# Side-chain changes in a minibinder against RepB

Target, replication protein RepB from Bacillota: MEKKRTRNYATVVYPESAPADWIRLLQEQCVPALISPLHDKDLNTDGTPKKEHHHVMILFDGVKTSEQAQEVFSVIGGVGIEPIKCARAYARYLCHLDNPEKAQYDMENVISCSGADYQTMINLVTDKYNAIGEMIEFCLQNGVVSYAQLLLFAKENRNDWFRVLCDNGTVTMVQFLKSHYWEISKYGE

Starting binder, 63 residues: NKYAEALEIAEAMLEEHKQELKERFPNGDDDDDDDGMSRDELLESISTLEAEIEDLIFILANQ

Here is the predicted structure of the unmutated complex.
Amino acid sequence: MEKKRTRNYATVVYPESAPADWIRLLQEQCVPALISPLHDKDLNTDGTPKKEHHHVMILFDGVKTSEQAQEVFSVIGGVGIEPIKCARAYARYLCHLDNPEKAQYDMENVISCSGADYQTMINLVTDKYNAIGEMIEFCLQNGVVSYAQLLLFAKENRNDWFRVLCDNGTVTMVQFLKSHYWEISKYGE
Amino acid sequence: NKYAEALEIAEAMLEEHKQELKERFPNGDDDDDDDGMSRDELLESISTLEAEIEDLIFILANQ
């Protein structure tokens, strides 16, 4: 049976049954994560209240198995596991930003763990195409011709770029930087 | 030294990609329906990282 693998996974935490300090336990895992506001106004399809819960998403820096994600979720009392196909869409779902028919929650109540940045995630036009476009513009504007320089900057300052480089973005960016270096060398730009 | 730091990061990326190749494609088949890189993309990333690592090693050796 094939295992699903992705960088991003989600679970649901029910505060009534989770460890009392589950947020601290998640922060101690040192994996970037986003915790939704408490969903205390959600309704079942029949109109009855849903049990209060948090949605939790984790953002690995490399592709991981569901079993590896489950190891983190078990520590915090997470129930279930869902591979995330679109990180921006799921981050927006934490507050029902694209679901006006559902209860609405304030984005200010999202908890960002271990370097995650909720505003960056929900405003990611990233997909891979936008991250590559931003990296190209950065290299052009700053005269960057070194893959080493781009890699270090992304790791320290733009984790969304770094994730794309850890995926297949490195191939594209190395090819761009070689061409950019040749152009600067030829024209003195 | 930024080149040494970049080399360490690139080597970690390479090792993770090699481990991913072994775990996801143990028989060399490209029928993975996961969200991650295809086998061909993963091989291309590995090759690209290997070339960049060689360049970094050369730079460090000639500092």

The site on RepB included a largely nonpolar helical surface (Tyr147, Ala148, Leu151, Leu152, Phe162), the stretch from Cys166 to Val174, and basic loops bearing Arg5, Arg7 and Lys85. The binder presented two helices joined by an acidic loop. All structures and binding effects described here were computed, not measured. Each step changed the parent, meaning the best binder so far, and only improvements were carried forward.

## The acidic loop and second helix

Step 1 changed Gly36, which grazed target Arg5, to Arg. Predicted binding improved, and the change was kept. Arg36 lay against target Arg7 despite their like charges. Binder Asp33 gained a salt bridge to that arginine, and Asp32 met target Arg5 and Lys85, so the benefit may have come from repositioning the loop.

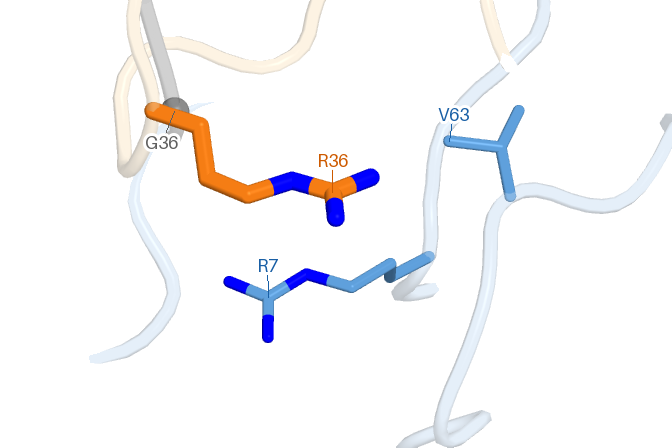
Gly36 to Arg near target Arg7 and Val63, with the old binder overlaid on the new pose (old side chain gray, new orange, target blue). Dashes in these pictures mark polar contacts in a single prediction; the text counts only contacts that most of the models share.

Step 2 changed Asp33 to Val, Asp34 to Asn, Glu44 to Asp and Leu56 to Tyr. The originals had met target Arg7, Lys85, Val171 and, faintly, Ala148, respectively. Predicted binding fell sharply, with no reliable pose. Loss of loop charge beside basic residues was one possible cause.

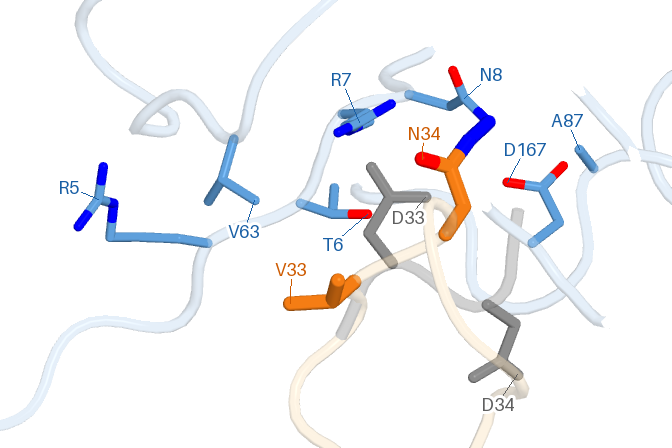
Asp34 to Asn and Asp33 to Val, with target Arg5, Arg7 and Ala87.

Step 3 changed Ser45, in slight contact with target Asp167 and Val171, to Glu. This was expected to hurt greatly, and the binder could not be placed with certainty. No contacts were available to explain why.

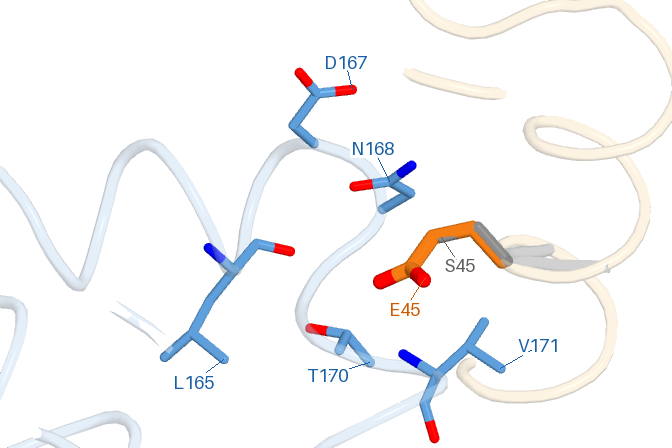
Ser45 to Glu, overlaid on the parent's pose near target Asp167, Thr170 and Val171.

Step 4 changed Ala51 to Glu, Glu52 to Val and Asp55 to Glu. Only Glu52 had steady partners, target Tyr147 and Val174. Predicted binding was essentially unchanged. Glu51 paired with target Lys178, perhaps offsetting the contacts lost between Val52 and target Val174 and between Leu49 and target Thr170.

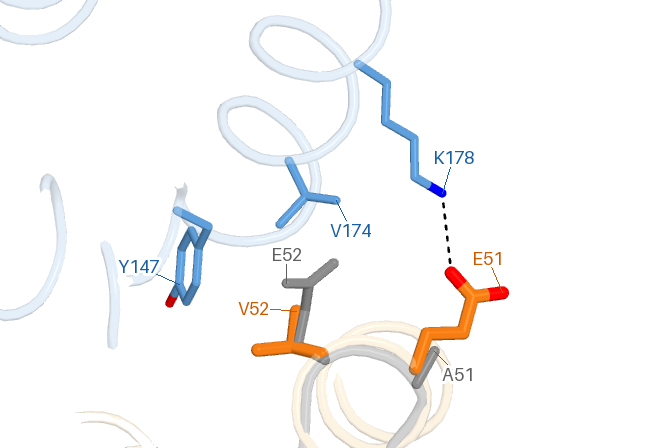
Glu52 to Val and Ala51 to Glu, with target Tyr147, Val174 and Lys178.

## The first helix and adjoining loop

Step 5 changed Ile9 to Val, Asp31 to Glu, Asp35 to Asn and Arg36 to Phe. Ile9 had rested on target Leu151, Lys155 and Phe162, Asp35 on target Cys86 and Ala87, and Arg36 on target Arg7, while Asp31 was peripheral. Predicted binding was greatly reduced, leaving the pose uncertain. Shortening Ile9 may have weakened nonpolar packing, although the loop changes could also have been responsible.

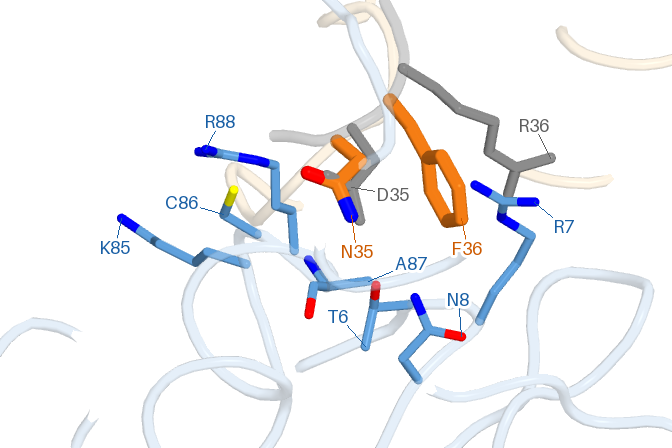
Asp35 to Asn and Arg36 to Phe, overlaid on the parent's pose near target Arg7, Cys86 and Ala87.

Step 6 changed Ala6 to Tyr, Glu23 to Arg and Leu49 to Ile. Ala6 had sat against target Ala148 and Leu152, Glu23 had brushed target Arg5, and Leu49 had touched target Thr170. The set was expected to hurt badly, and no dependable pose emerged. Tyrosine may have been too bulky for the alanine's space.

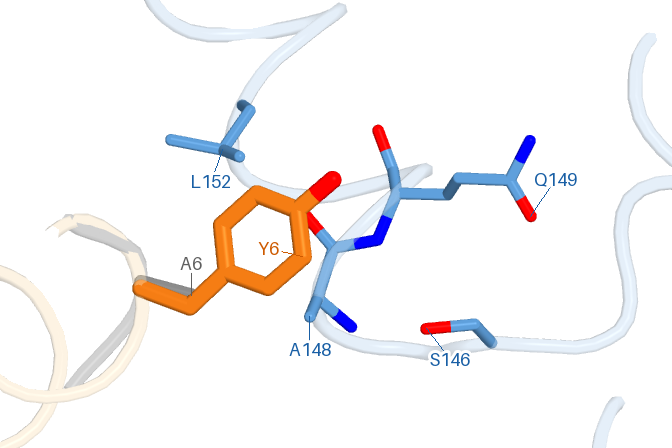
Ala6 to Tyr, overlaid on the parent's pose near target Ala148 and Leu152.

Step 7 changed Asp32 to Gly. The aspartate had touched target Lys85 and shared a backbone hydrogen bond with target Arg5. Predicted binding held steady. Gly32 only grazed the lysine, suggesting that these contacts were dispensable.

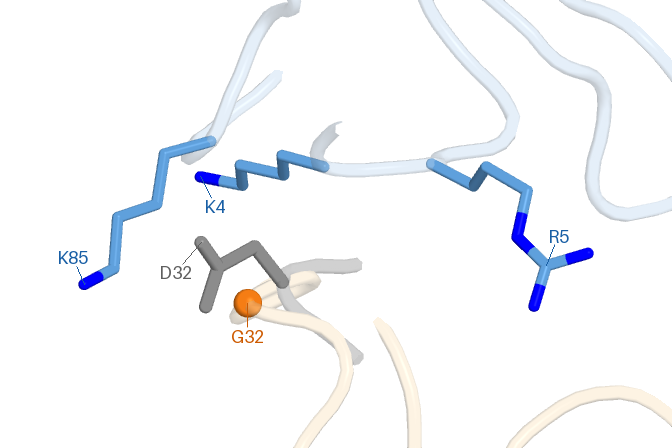
Asp32 to Gly, with target Lys4, Arg5 and Lys85.

Step 8 changed Glu5 to Asn, Ile9 to Met, Arg24 to Gly and Phe25 to Leu. Glu5 had been near target Glu156, Ile9 on the patch around target Phe162, and Arg24 against target Arg5 and Val63. Phe25 had no steady partner. Predicted binding dropped steeply, without a trustworthy pose. Disturbed packing at position 9 or a helix loosened by glycine could have contributed.

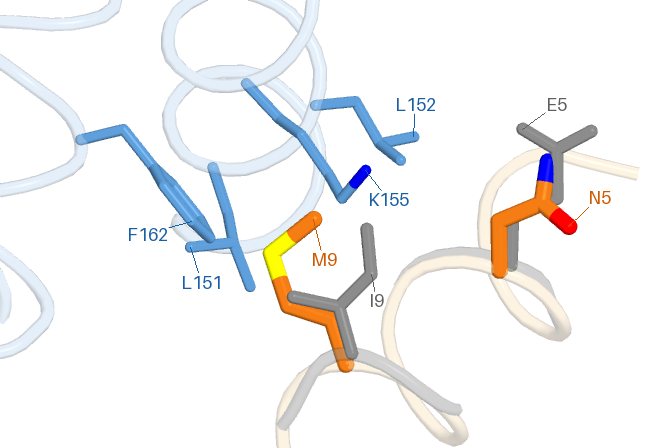
Ile9 to Met and Glu5 to Asn, overlaid on the parent's pose near target Leu151, Lys155 and Phe162.

## Both helices and the surface around target Thr170

Step 9 changed Glu5 to Tyr, Met37 to Asn and Glu52 to Ile. Glu5 had neighboured target Glu156, Met37 had covered target Asp167 and Asn168, and Glu52 had lain on target Tyr147 and Val174. Modelled binding was much weaker, and the placement was unresolved. Because valine had been tolerated at position 52, the other changes seemed likelier causes, though none was isolated.

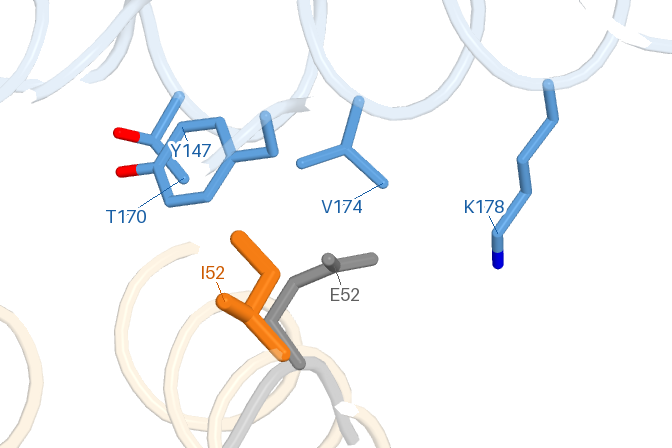
Glu52 to Ile, overlaid on the parent's pose near target Tyr147 and Val174.

Step 10 changed Lys2 to Met, Glu16 to Arg, Asp34 to Glu and Ser45 to Glu. Lys2 had touched target Leu152, Asp34 had held target Lys85, and Ser45 had skimmed target Asp167 and Val171. Glu16 had no lasting contact. Predicted binding improved, and all four were retained.

Met2 added contact with target Gln149, Arg16 formed a salt bridge with target Asp167, and Glu34 reached target Cys86. Glu45 hydrogen-bonded to the backbone of target Thr170 and Val171, near a helix start, where exposed amides suit a carboxylate. Since Glu45 alone had fared poorly, it apparently depended on its companions, perhaps on Arg16 offsetting the nearby negative charge of target Asp167.

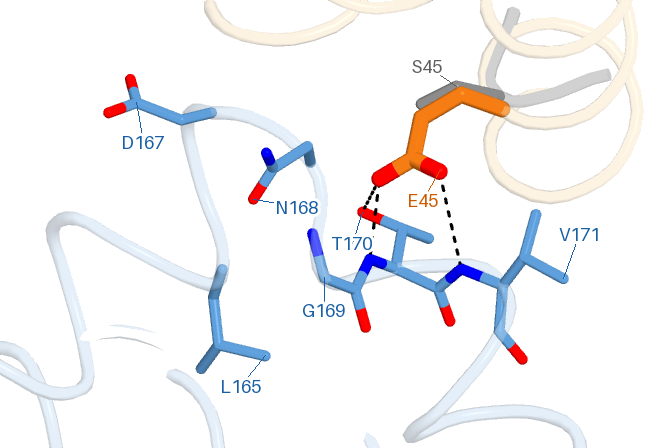
Ser45 to Glu, with target Asn168, Thr170 and Val171.

Step 11 changed Met2 to Lys, Glu34 to Asp, Arg36 to Glu and Glu45 to Thr. Arg36 had leaned on target Arg7, and the others had made the contacts just described. Predicted binding was reduced. Glu36 paired with target Arg7, but binder Asp33 lost its own bridge there, and positions 2, 34 and 45 largely disengaged. Threonine was probably too short to reach the target backbone.

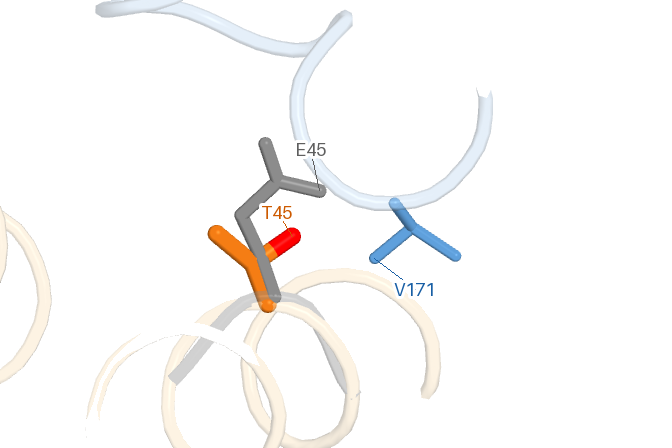
Glu45 to Thr beside target Val171, with the old binder overlaid on the new pose.

Step 12 changed Glu23 to Asp, Asp32 to Gly and Glu52 to Val. Glu23 had lacked a steady partner, Asp32 had engaged target Lys4 and Lys85, and Glu52 had met target Tyr147 and Val174. The predicted effect was neutral. The salt bridge to target Lys4 disappeared and Val52 kept only target Tyr147, again suggesting tolerant positions.

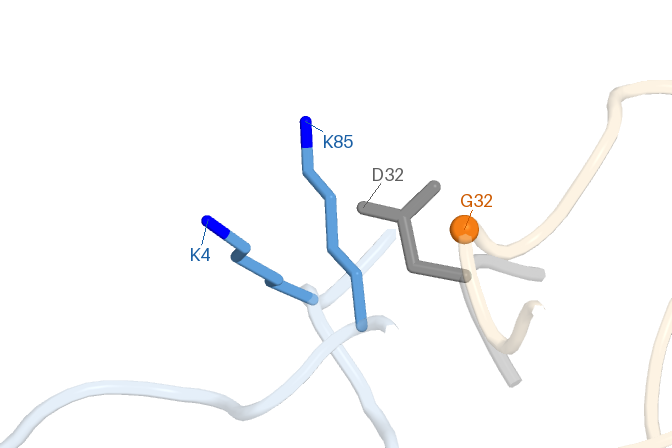
Asp32 to Gly, with target Lys4 and Lys85.

Step 13 changed Glu5 to Asp, His17 to Trp and Glu44 to Gln. The glutamates had touched target Leu152 and Val171, respectively, and His17 had hydrogen-bonded to the backbone of target Cys166. The combination was expected to hurt severely. Those contacts survived, but Trp17 spread onto target Thr170, which binder Thr48 and Leu49 no longer touched. The larger ring may have displaced the second helix.

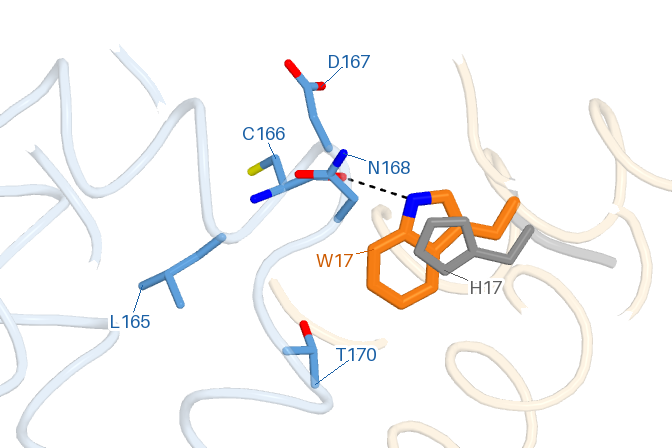
His17 to Trp, with target Cys166, Asp167 and Thr170.

## The basic patch at target Arg5 and Arg7

Step 14 changed Asn27 to Asp, Asp32 to Gly and Asp33 to Glu. Asn27 had no stable contact, whereas Asp32 and Asp33 had formed salt bridges with target Lys4 and Arg7, respectively. The changes were expected to help and were kept. Asp27 paired with target Arg5, Glu33 held target Arg7 while hydrogen-bonding to target Asn8, and binder Glu23 settled against target Asp61 through Val63. Gly32 had been neutral earlier, so the new acids were the likelier contributors.

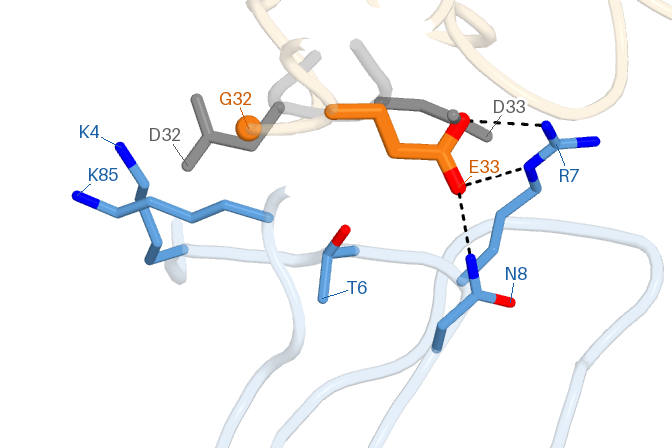
Asp33 to Glu and Asp32 to Gly, with target Arg7, Asn8 and Lys85.

Step 15 changed Arg24 to Ser, Glu33 to Ala and Leu56 to Val. Arg24 and Glu33 had both met target Arg7, and Leu56 had grazed target Ala148. Predicted binding was far lower. Ser24 and Ala33 made only glancing contacts, and binder Glu23 left target Asp61 and Gly62. Losing the salt bridge at position 33 plausibly contributed.

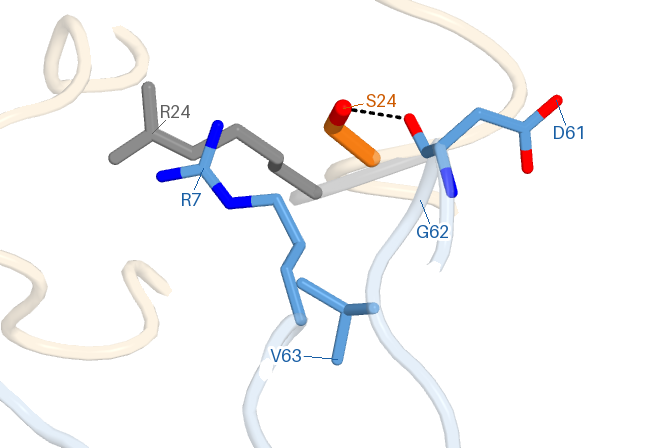
Arg24 to Ser, with target Arg7, Asp61, Gly62 and Val63.

Step 16 changed only Arg24, which lay against the like-charged target Arg7, to Phe. Predicted binding declined. Phe24 still touched that arginine, but binder Glu23 and Pro26 lost their hold on target Val63. Arg24 may therefore have supported the local geometry enough to outweigh the repulsion.

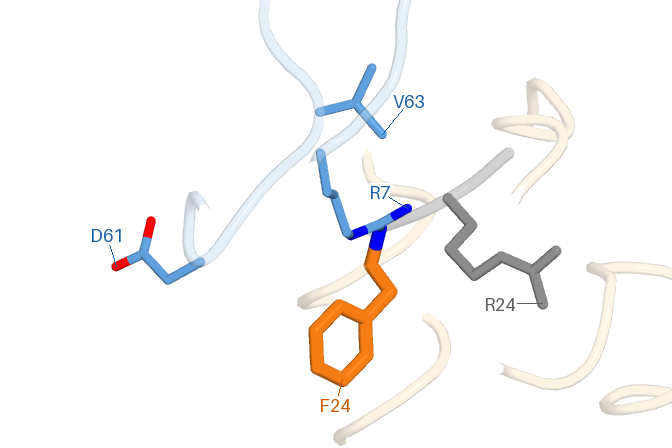
Arg24 to Phe, with target Arg7, Asp61 and Val63.

## The whole interface

The best design came from step 14, and its predicted binding was far better than that of the starting binder. It carried Met2, Arg16, Asp27, Gly32, Glu33, Glu34, Arg36 and Glu45.

Final binder: NMYAEALEIAEAMLERHKQELKERFPDGDDDGEEDRMSRDELLEEISTLEAEIEDLIFILANQ

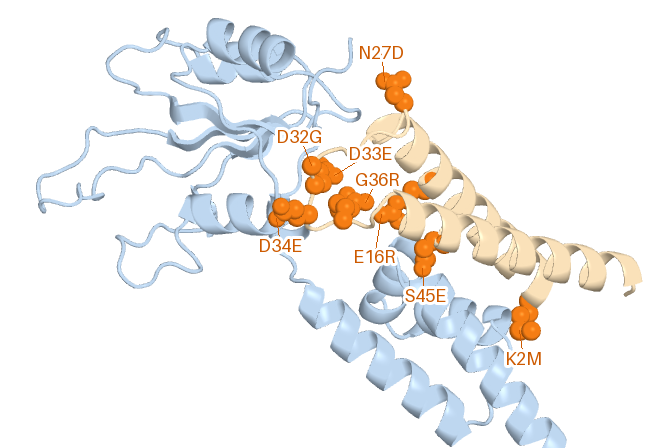
The final complex, with the target pale blue, the binder pale orange and side chains that differ from the start as orange spheres.

The predictions favored a nonpolar face on the first helix (Met2, a small Ala6, Ile9 and Met13) against the target surface from Ala148 to Cys166. They favored Glu45 at the backbone of target Thr170 and Val171, but only alongside other changes, including Arg16 opposite target Asp167. In the loop, they favored acids at positions 27 and 33 facing target Arg5 and Arg7, with arginine at position 36 and at nearby position 24.

Binder positions 32 and 52 tolerated Gly and Val, respectively. The predictions argued against Phe24 and against introducing Glu45 alone. Bulky rings at positions 6 and 17, replacement of Ile9 and loss of the acid at position 33 also appeared best avoided, although each was seen only in combination with other changes.